# Designing a minibinder against UPF0276 protein GNF76_02205

The target is UPF0276 protein GNF76_02205: MMTLSSPHSASQTQAPGLPRRAGLGLKNQHFTQVLKTLPDVGFFEVHAENYMVAGGPFHHYLGLIREQYPLSLHGVGLSIGGEGPLNREHLARLAMLIERYQPHSFSEHLAWSSHGPVFLNDLLPLAYDHETLIRVCEHIDQVQTALKRPMLLENPSTYLQFQSSTLDETVFISEVIRRTGCGLLLDVNNVYVSCINHQRDPMGYIDALPLHAVGEIHLAGFAEDTDSLGDRLLIDDHGAPIDNAVWHLYQQVLERTGPVATLIERDNQVPAFSVLHAEARQADRHLMEVCS

The starting binder is: MKVVLLPPDDSSNDRLDRAAYAMQRKMEAFGVDLTEPLDLEFEDEDGDEYTIRFENDAEGVLRLRIFDEDGDEVTHLFPEASRASR

The predicted pose of the binder on its target:
Amino acid sequence: MMTLSSPHSASQTQAPGLPRRAGLGLKNQHFTQVLKTLPDVGFFEVHAENYMVAGGPFHHYLGLIREQYPLSLHGVGLSIGGEGPLNREHLARLAMLIERYQPHSFSEHLAWSSHGPVFLNDLLPLAYDHETLIRVCEHIDQVQTALKRPMLLENPSTYLQFQSSTLDETVFISEVIRRTGCGLLLDVNNVYVSCINHQRDPMGYIDALPLHAVGEIHLAGFAEDTDSLGDRLLIDDHGAPIDNAVWHLYQQVLERTGPVATLIERDNQVPAFSVLHAEARQADRHLMEVCS
Amino acid sequence: MKVVLLPPDDSSNDRLDRAAYAMQRKMEAFGVDLTEPLDLEFEDEDGDEYTIRFENDAEGVLRLRIFDEDGDEVTHLFPEASRASR
Repeated sequence: MMTLSSPHSASQTQAPGLPRRAGLGLKNQHFTQVLKTLPDVGFFEVHAENYMVAGGPFHHYLGLIREQYPLSLHGVGLSIGGEGPLNREHLARLAMLIERYQPHSFSEHLAWSSHGPVFLNDLLPLAYDHETLIRVCEHIDQVQTALKRPMLLENPSTYLQFQSSTLDETVFISEVIRRTGCGLLLDVNNVYVSCINHQRDPMGYIDALPLHAVGEIHLAGFAEDTDSLGDRLLIDDHGAPIDNAVWHLYQQVLERTGPVATLIERDNQVPAFSVLHAEARQADRHLMEVCS
Repeated sequence: MKVVLLPPDDSSNDRLDRAAYAMQRKMEAFGVDLTEPLDLEFEDEDGDEYTIRFENDAEGVLRLRIFDEDGDEVTHLFPEASRASR
């Protein structure tokens, strides 16, 4: 049962879902350590598509872990922003995973992507115009209907912008949420990377988002590069420790939202579990600071 | 896949060059293996049209190349994209 109430006491007004704790992306190299030690984390998140192929050991381990922890399913393959109809077979596979694992949360990207070996969802921006808004809302309605639950929509990390966009990204996201009732997965690292690369103020972006709808936060690292002119060029590779600037932005977000489930995301250069757990503990300290 | 893109704010070939390089770096980091070239089409602020192409070479290395509207490769005119061609 989920309920919503006044946002002034955000920890008290959140609908049932993921605990308002730090969680970790579940990596296959850590399965046995997680099961042996049962670390004190709020939840695990997996990429849904990794569990759609026949693979006995993955389902075995995820089942055992789900017995001990809340689970978030994070999708990368629906192509919510795509121009064509949603892939019905993919939706059916998602529905099967949800039935099997009963996750506390499901999320997807505001992007288009291709299925199979090529996922482009973090690379290609959408043209934020009225036609796209209608299509994205229709796709999200289909997803929420097929899966029989609300979803969270994640803000993108973009390197390019379409001139044909008639709406700011934050206005677009706000309208999607208003029309569909979906929530927001706020990726703070995406905000930082995109804003630095586009010479924009990250807090200006944050303050323009519908923060009342945030149901999960992602934190990640980026690679620092410099272009031939000496300007910063951040690469959203999820392969580095969380930068101090991203931690600072996260604290600013929490001051506005109160405690929200927070994922430590590391997809590349995956370190020992203890390193990720330490970052989760840091996020938990920030979450505790806004709980009261 | 072909996408019509526009240059970023303060747009110049430098910003499109930066974006293409960052996209190549991200695809490399996530181990993207393209079975056919990915072409992104754009027009710069002067109205010149280009194609940014991402493709795996015969050794499986992801390459970034830029072509003008006549189909001639012009990667060497883009400092950041040239870095990715190694």

Every structure and outcome here comes from computation, not from a laboratory measurement.

1. What does E80D do in the binder's second helix, where E80 lies against target D227 and S228 and hydrogen-bonds to the latter's side chain and backbone? The variant comes out ahead of the start in the prediction and becomes the running best. D80 keeps these contacts, though its charge sits close to the like charge of D227. Binder M1 now reaches target S114, and binder D14 reaches target L229, so the shorter side chain may help the binder settle elsewhere.

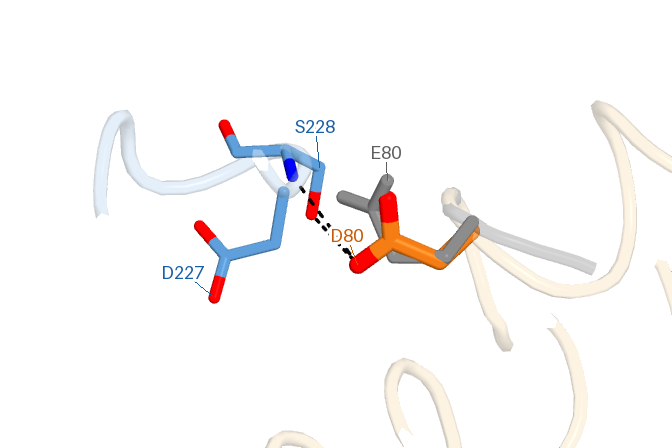
E80D is shown with the old side chain in gray, the new one in orange, and target D227 and S228 in blue. Only one of the repeated predictions is pictured each time, with dashes for its possible hydrogen bonds; the text follows the consensus of the predictions, so the two can differ.

2. How does R18W fare in the first helix, where R18 forms a salt bridge with target D227, hydrogen-bonds to the backbones of N197 and R232, and touches L233? It is predicted to be deleterious and is not kept. W18 rests against target Y159, N197 and L233 without any of those polar bonds. A bulky ring may be a poor fit for this partly polar site.

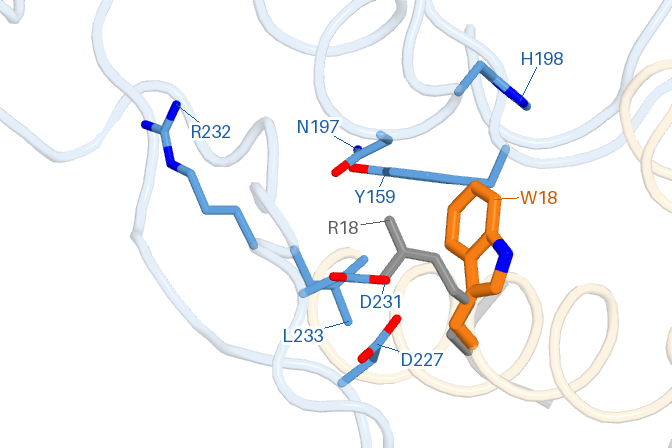
R18W is shown among target Y159, N197, H198, D227, D231, R232 and L233.

3. What about R18I/M23I/L40V, which replaces that same arginine, a first-helix methionine touching target L123, and a second-strand leucine grazing target L124? By the model, this variant is less likely to bind, so the running best stands. I18 touches target D227 and L233 but makes no polar bonds, I23 moves to target Y159 and L160, and V40 still grazes L124. Branched isoleucines may suit the helix poorly, but no single replacement can be blamed.

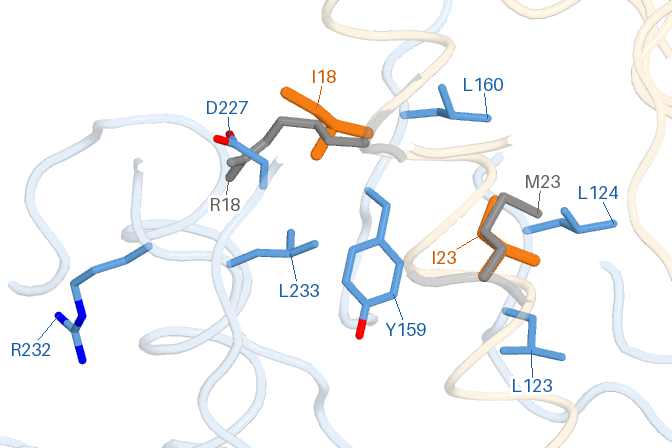
R18I and M23I are shown with target L123, L124, Y159, L160, D227, R232 and L233.

4. What follows from P8G, in a loop where the backbone of P8 hydrogen-bonds to target Q163? The replacement is predicted to be neutral and is left behind. G8 has no lasting contact, and binder M1, V3 and L5 lose some packing. Binder V3 gains target F162 and binder V4 pairs with the backbone of Q163, which may offset those losses.

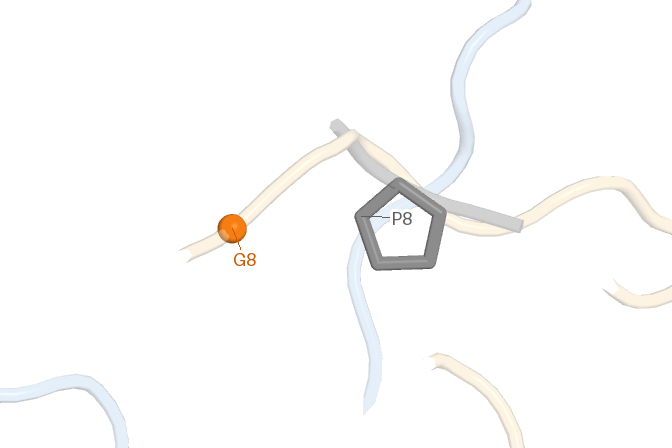
P8G is shown with the old binder laid onto the new pose and no target residue near enough to draw.

5. How does M1I/R25K/E36R compare, given that terminal M1 touches target W112 and S114, first-helix R25 forms a salt bridge with target D225 and touches I235, and loop E36 hydrogen-bonds to target H115? It comes out about level in the prediction and is not adopted. I1 lies against target W112 and F162, K25 keeps I235 but loses the salt bridge, and R36 bonds to H115 through its backbone. New contacts from binder P37 and L38 to H115 may help balance the exchange.

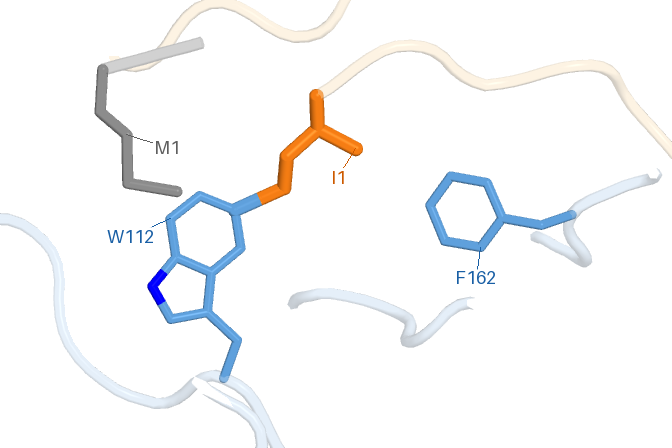
M1I is shown beside target W112 and F162, with the old binder laid onto the new pose.

6. What is the effect of L5I in the first strand, where L5 nestles against target P125, L160 and F162? By the model, the variant is about as likely to bind as the running best, and leucine stays. I5 touches only F162, which suggests that the other contacts add little at this position.

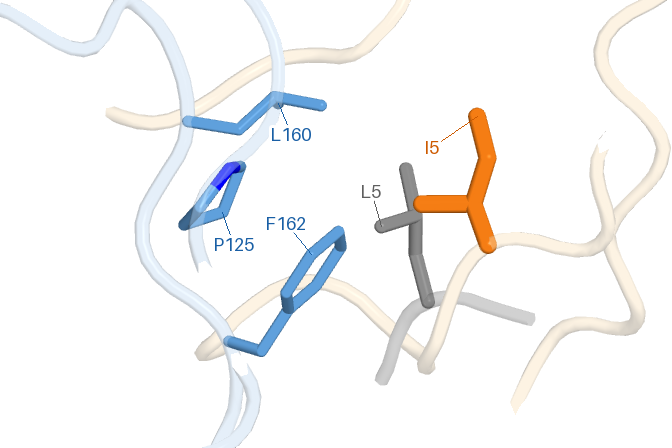
L5I is shown with target P125, L160 and F162.

7. What happens with L5E/D9E/Y21A, which replaces that leucine, a loop aspartate hydrogen-bonded to target Q163, and a first-helix tyrosine that bonds to target D225 and touches L233? The variant comes out far behind in the prediction and is dropped. E5 leaves the hydrophobic patch for Q163, E9 only brushes target R200, and A21 makes no lasting contact. Binder R83 also loses its salt bridge with D225. Placing a charge at a nonpolar site and removing the tyrosine are both plausible costs, but they cannot be separated.

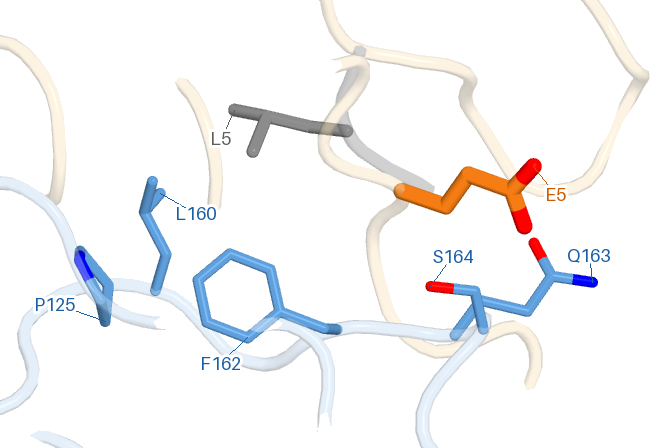
L5E is shown with target P125, L160, F162, Q163 and S164.

8. What does R18A do, removing the side chain that bonds to target D227, N197 and R232? It is predicted to be neutral, and the running best keeps its arginine. A18 still touches target D227 and L233. The arginine's polar bonds therefore seem dispensable here, and the trouble with tryptophan more likely lies in what it adds than in what it removes.

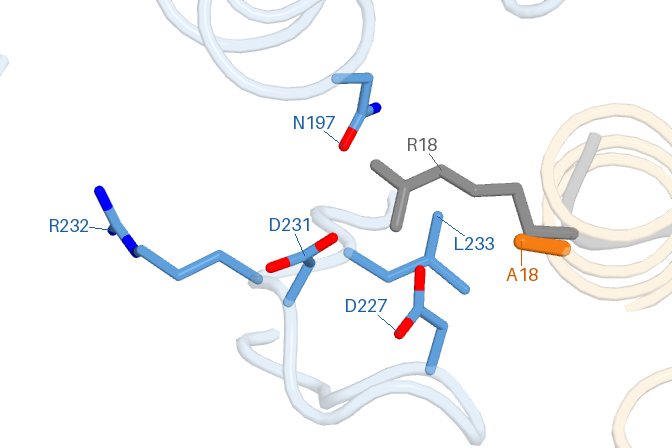
R18A is shown with target N197, D227, D231, R232 and L233.

9. How does F30M fare in the first helix, where the ring of F30 lies against target D237, H238 and D267? The prediction scarcely changes, and the replacement is not kept. M30 turns to target L120, while binder K26 gains a hydrogen bond to the backbone of target D236. One set of contacts apparently substitutes for the other.

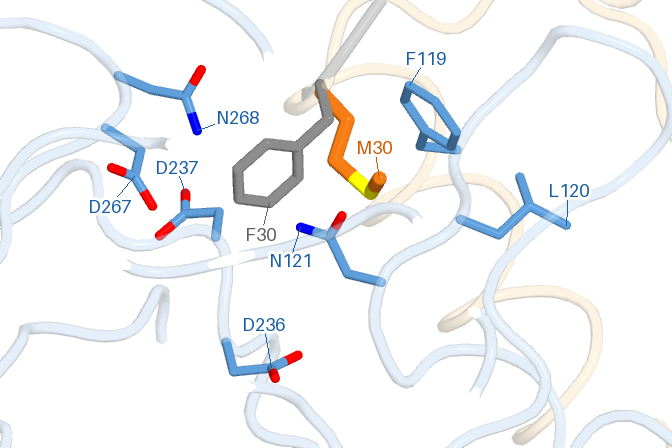
F30M is shown with target F119, L120, N121, D236, D237, D267 and N268.

10. What about R83K in the second helix, where R83 has a salt bridge with target D225 and a hydrogen bond to the backbone of T226? The variant is about as likely to bind, by the model, so arginine remains. K83 keeps the hydrogen bond without the salt bridge, suggesting that this bridge alone matters little.

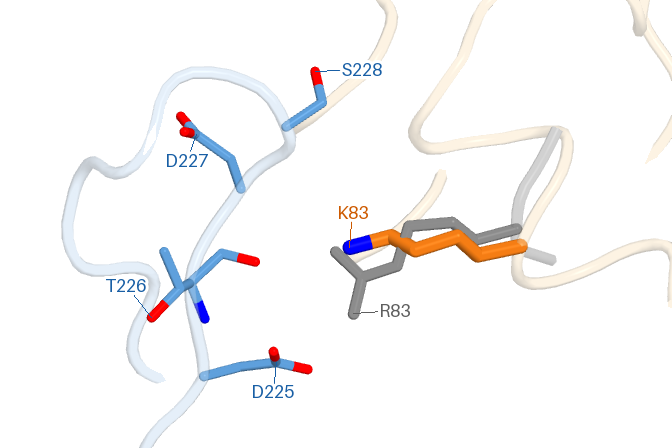
R83K is shown with target D225, T226, D227 and S228.

11. What comes of D9V, at the loop aspartate that hydrogen-bonds to target Q163? It is predicted to be beneficial and joins E80D in the running best. V9 rests on target F162 and bonds to Q163 through its backbone. The binder shifts: its P7 also meets F162, its P8 pairs with the backbone of Q163, and its V4 takes over target W112 from binder M1 and V3. A nonpolar side chain probably suits the aromatic surface while the backbone supplies the hydrogen bonds.

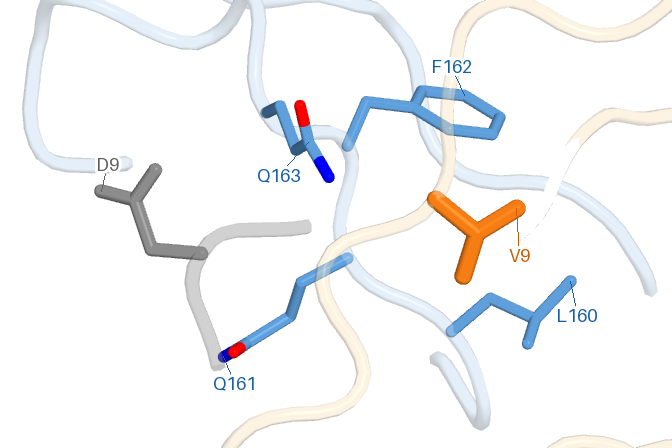
D9V is shown with target L160, Q161, F162 and Q163, with the old binder laid onto the new pose.

12. How does K26Q compare, given that first-helix K26 forms a salt bridge with target D236? It finishes roughly even in the prediction and is not carried forward. Q26 touches target L123, Y159 and D236 and hydrogen-bonds to Y159 as the binder shifts. These contacts may compensate for the lost charge pairing.

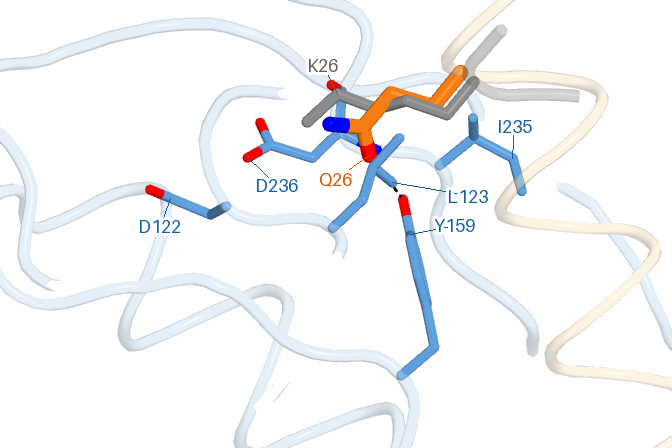
K26Q is shown with target D122, L123, Y159, I235 and D236.

13. What does T35P do, at a loop position with no lasting target contact? It is predicted to be neutral, leaving the running best unchanged. P35 reaches target V118, while binder D14 trades target H198 for L229. Gains and losses seem to cancel.

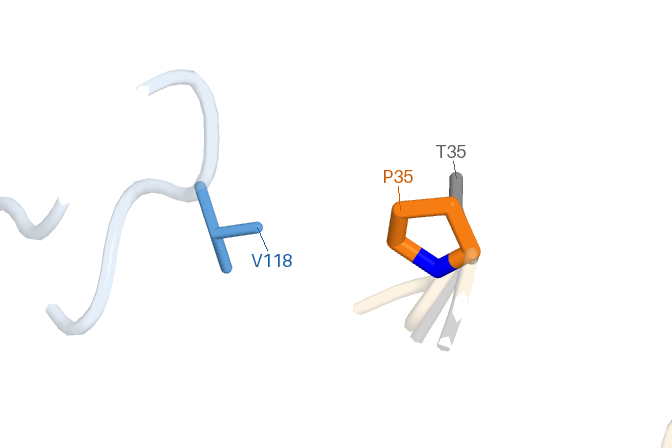
T35P is shown beside target V118.

14. What happens with P8Y/P79L/R83Q, where loop P8 pairs with the backbone of target Q163, second-helix P79 grazes target S228, and nearby R83 bonds to target D225 and T226? By the model, the variant is far less likely to bind, and it is discarded. Y8 only brushes Q163, and neither L79 nor Q83 holds a contact. The binder shifts, with its V4 leaving target W112 and its L6 and P7 leaving target F162. Loosening the loop and the second helix together may explain the drop, though each replacement's share is unknown.

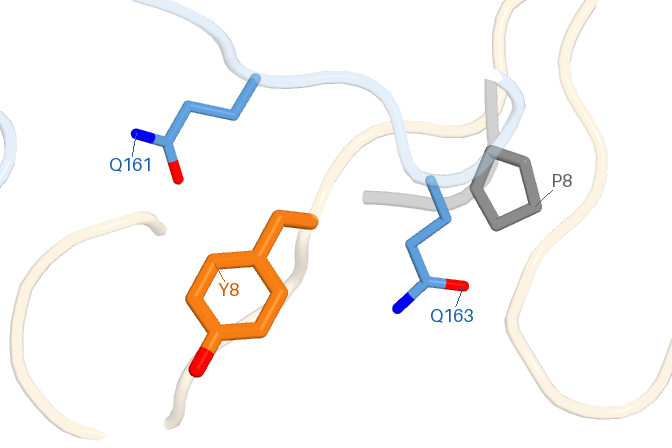
P8Y is shown with target Q161 and Q163, with the old binder laid onto the new pose.

15. How does R18N fare, at the arginine that still bonds to target D227, N197 and R232? It comes out behind in the prediction, so arginine stays. N18 hydrogen-bonds to D227 and touches target L233, but loses the salt bridge and backbone bonds. Since alanine is tolerated in an earlier background, those losses are an incomplete explanation, and asparagine's weak preference for helices may contribute.

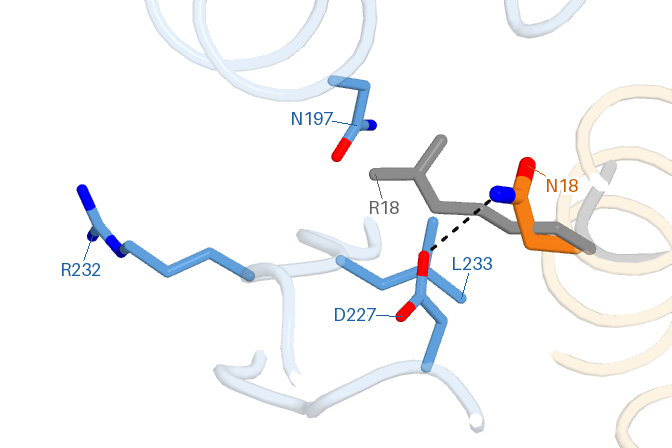
R18N is shown with target N197, D227, R232 and L233.

16. What is the effect of V3T/T35P/F42L, in the first strand, a loop and the second strand, where none of the old residues has a lasting target contact? The variant is more likely to bind, by the model, and becomes the running best. The new residues also hold no contact. Elsewhere, binder V9, D14 and K26 gain contacts with target L160, L229 and the D122 backbone, respectively, while D14 leaves target H198 and binder R15 loses a salt bridge with target D227. The benefit seems indirect, and the contacts do not clearly explain it or single out a replacement.

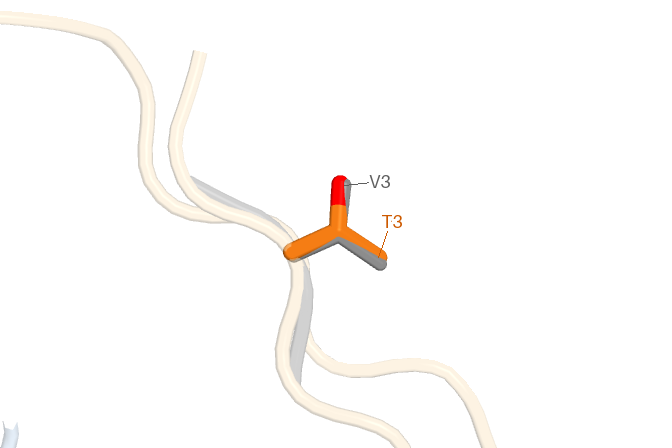
V3T is shown with no target residue near enough to draw.

The overall best carries V3T/D9V/T35P/F42L/E80D and comes out far ahead of the start in the prediction: MKTVLLPPVDSSNDRLDRAAYAMQRKMEAFGVDLPEPLDLELEDEDGDEYTIRFENDAEGVLRLRIFDEDGDEVTHLFPDASRASR

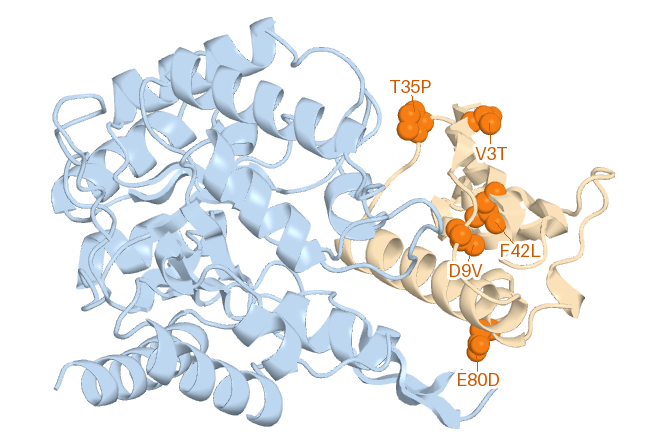
The final complex is shown with the target in pale blue, the binder in pale orange, and side chains that differ from the start as orange spheres.

What does this target want from a binder? The predictions favor nonpolar side chains in the first strand and following loop, with binder V4, L6, P7 and V9 covering target W112, L160 and F162 while the loop backbone pairs with target Q161 and Q163. Valine at binder position 9 and aspartate at position 80, beside target S228, are the replacements predicted to help on their own.

The first helix carries much of the remaining modelled interface. Its R18, Y21, R25 and K26 offer positive charges or hydrogen bonds to target D227, D225, D122 and D236, while its M23, M27 and F30 supply packing. Individual salt bridges appear negotiable, since R18A, K26Q and R83K are each predicted to be neutral.

The predictions favor arginine or alanine over tryptophan or asparagine at binder position 18. They weigh most heavily against combinations that disturb both the contacts around target F162 and those that binder Y21 or R83 makes near target D225.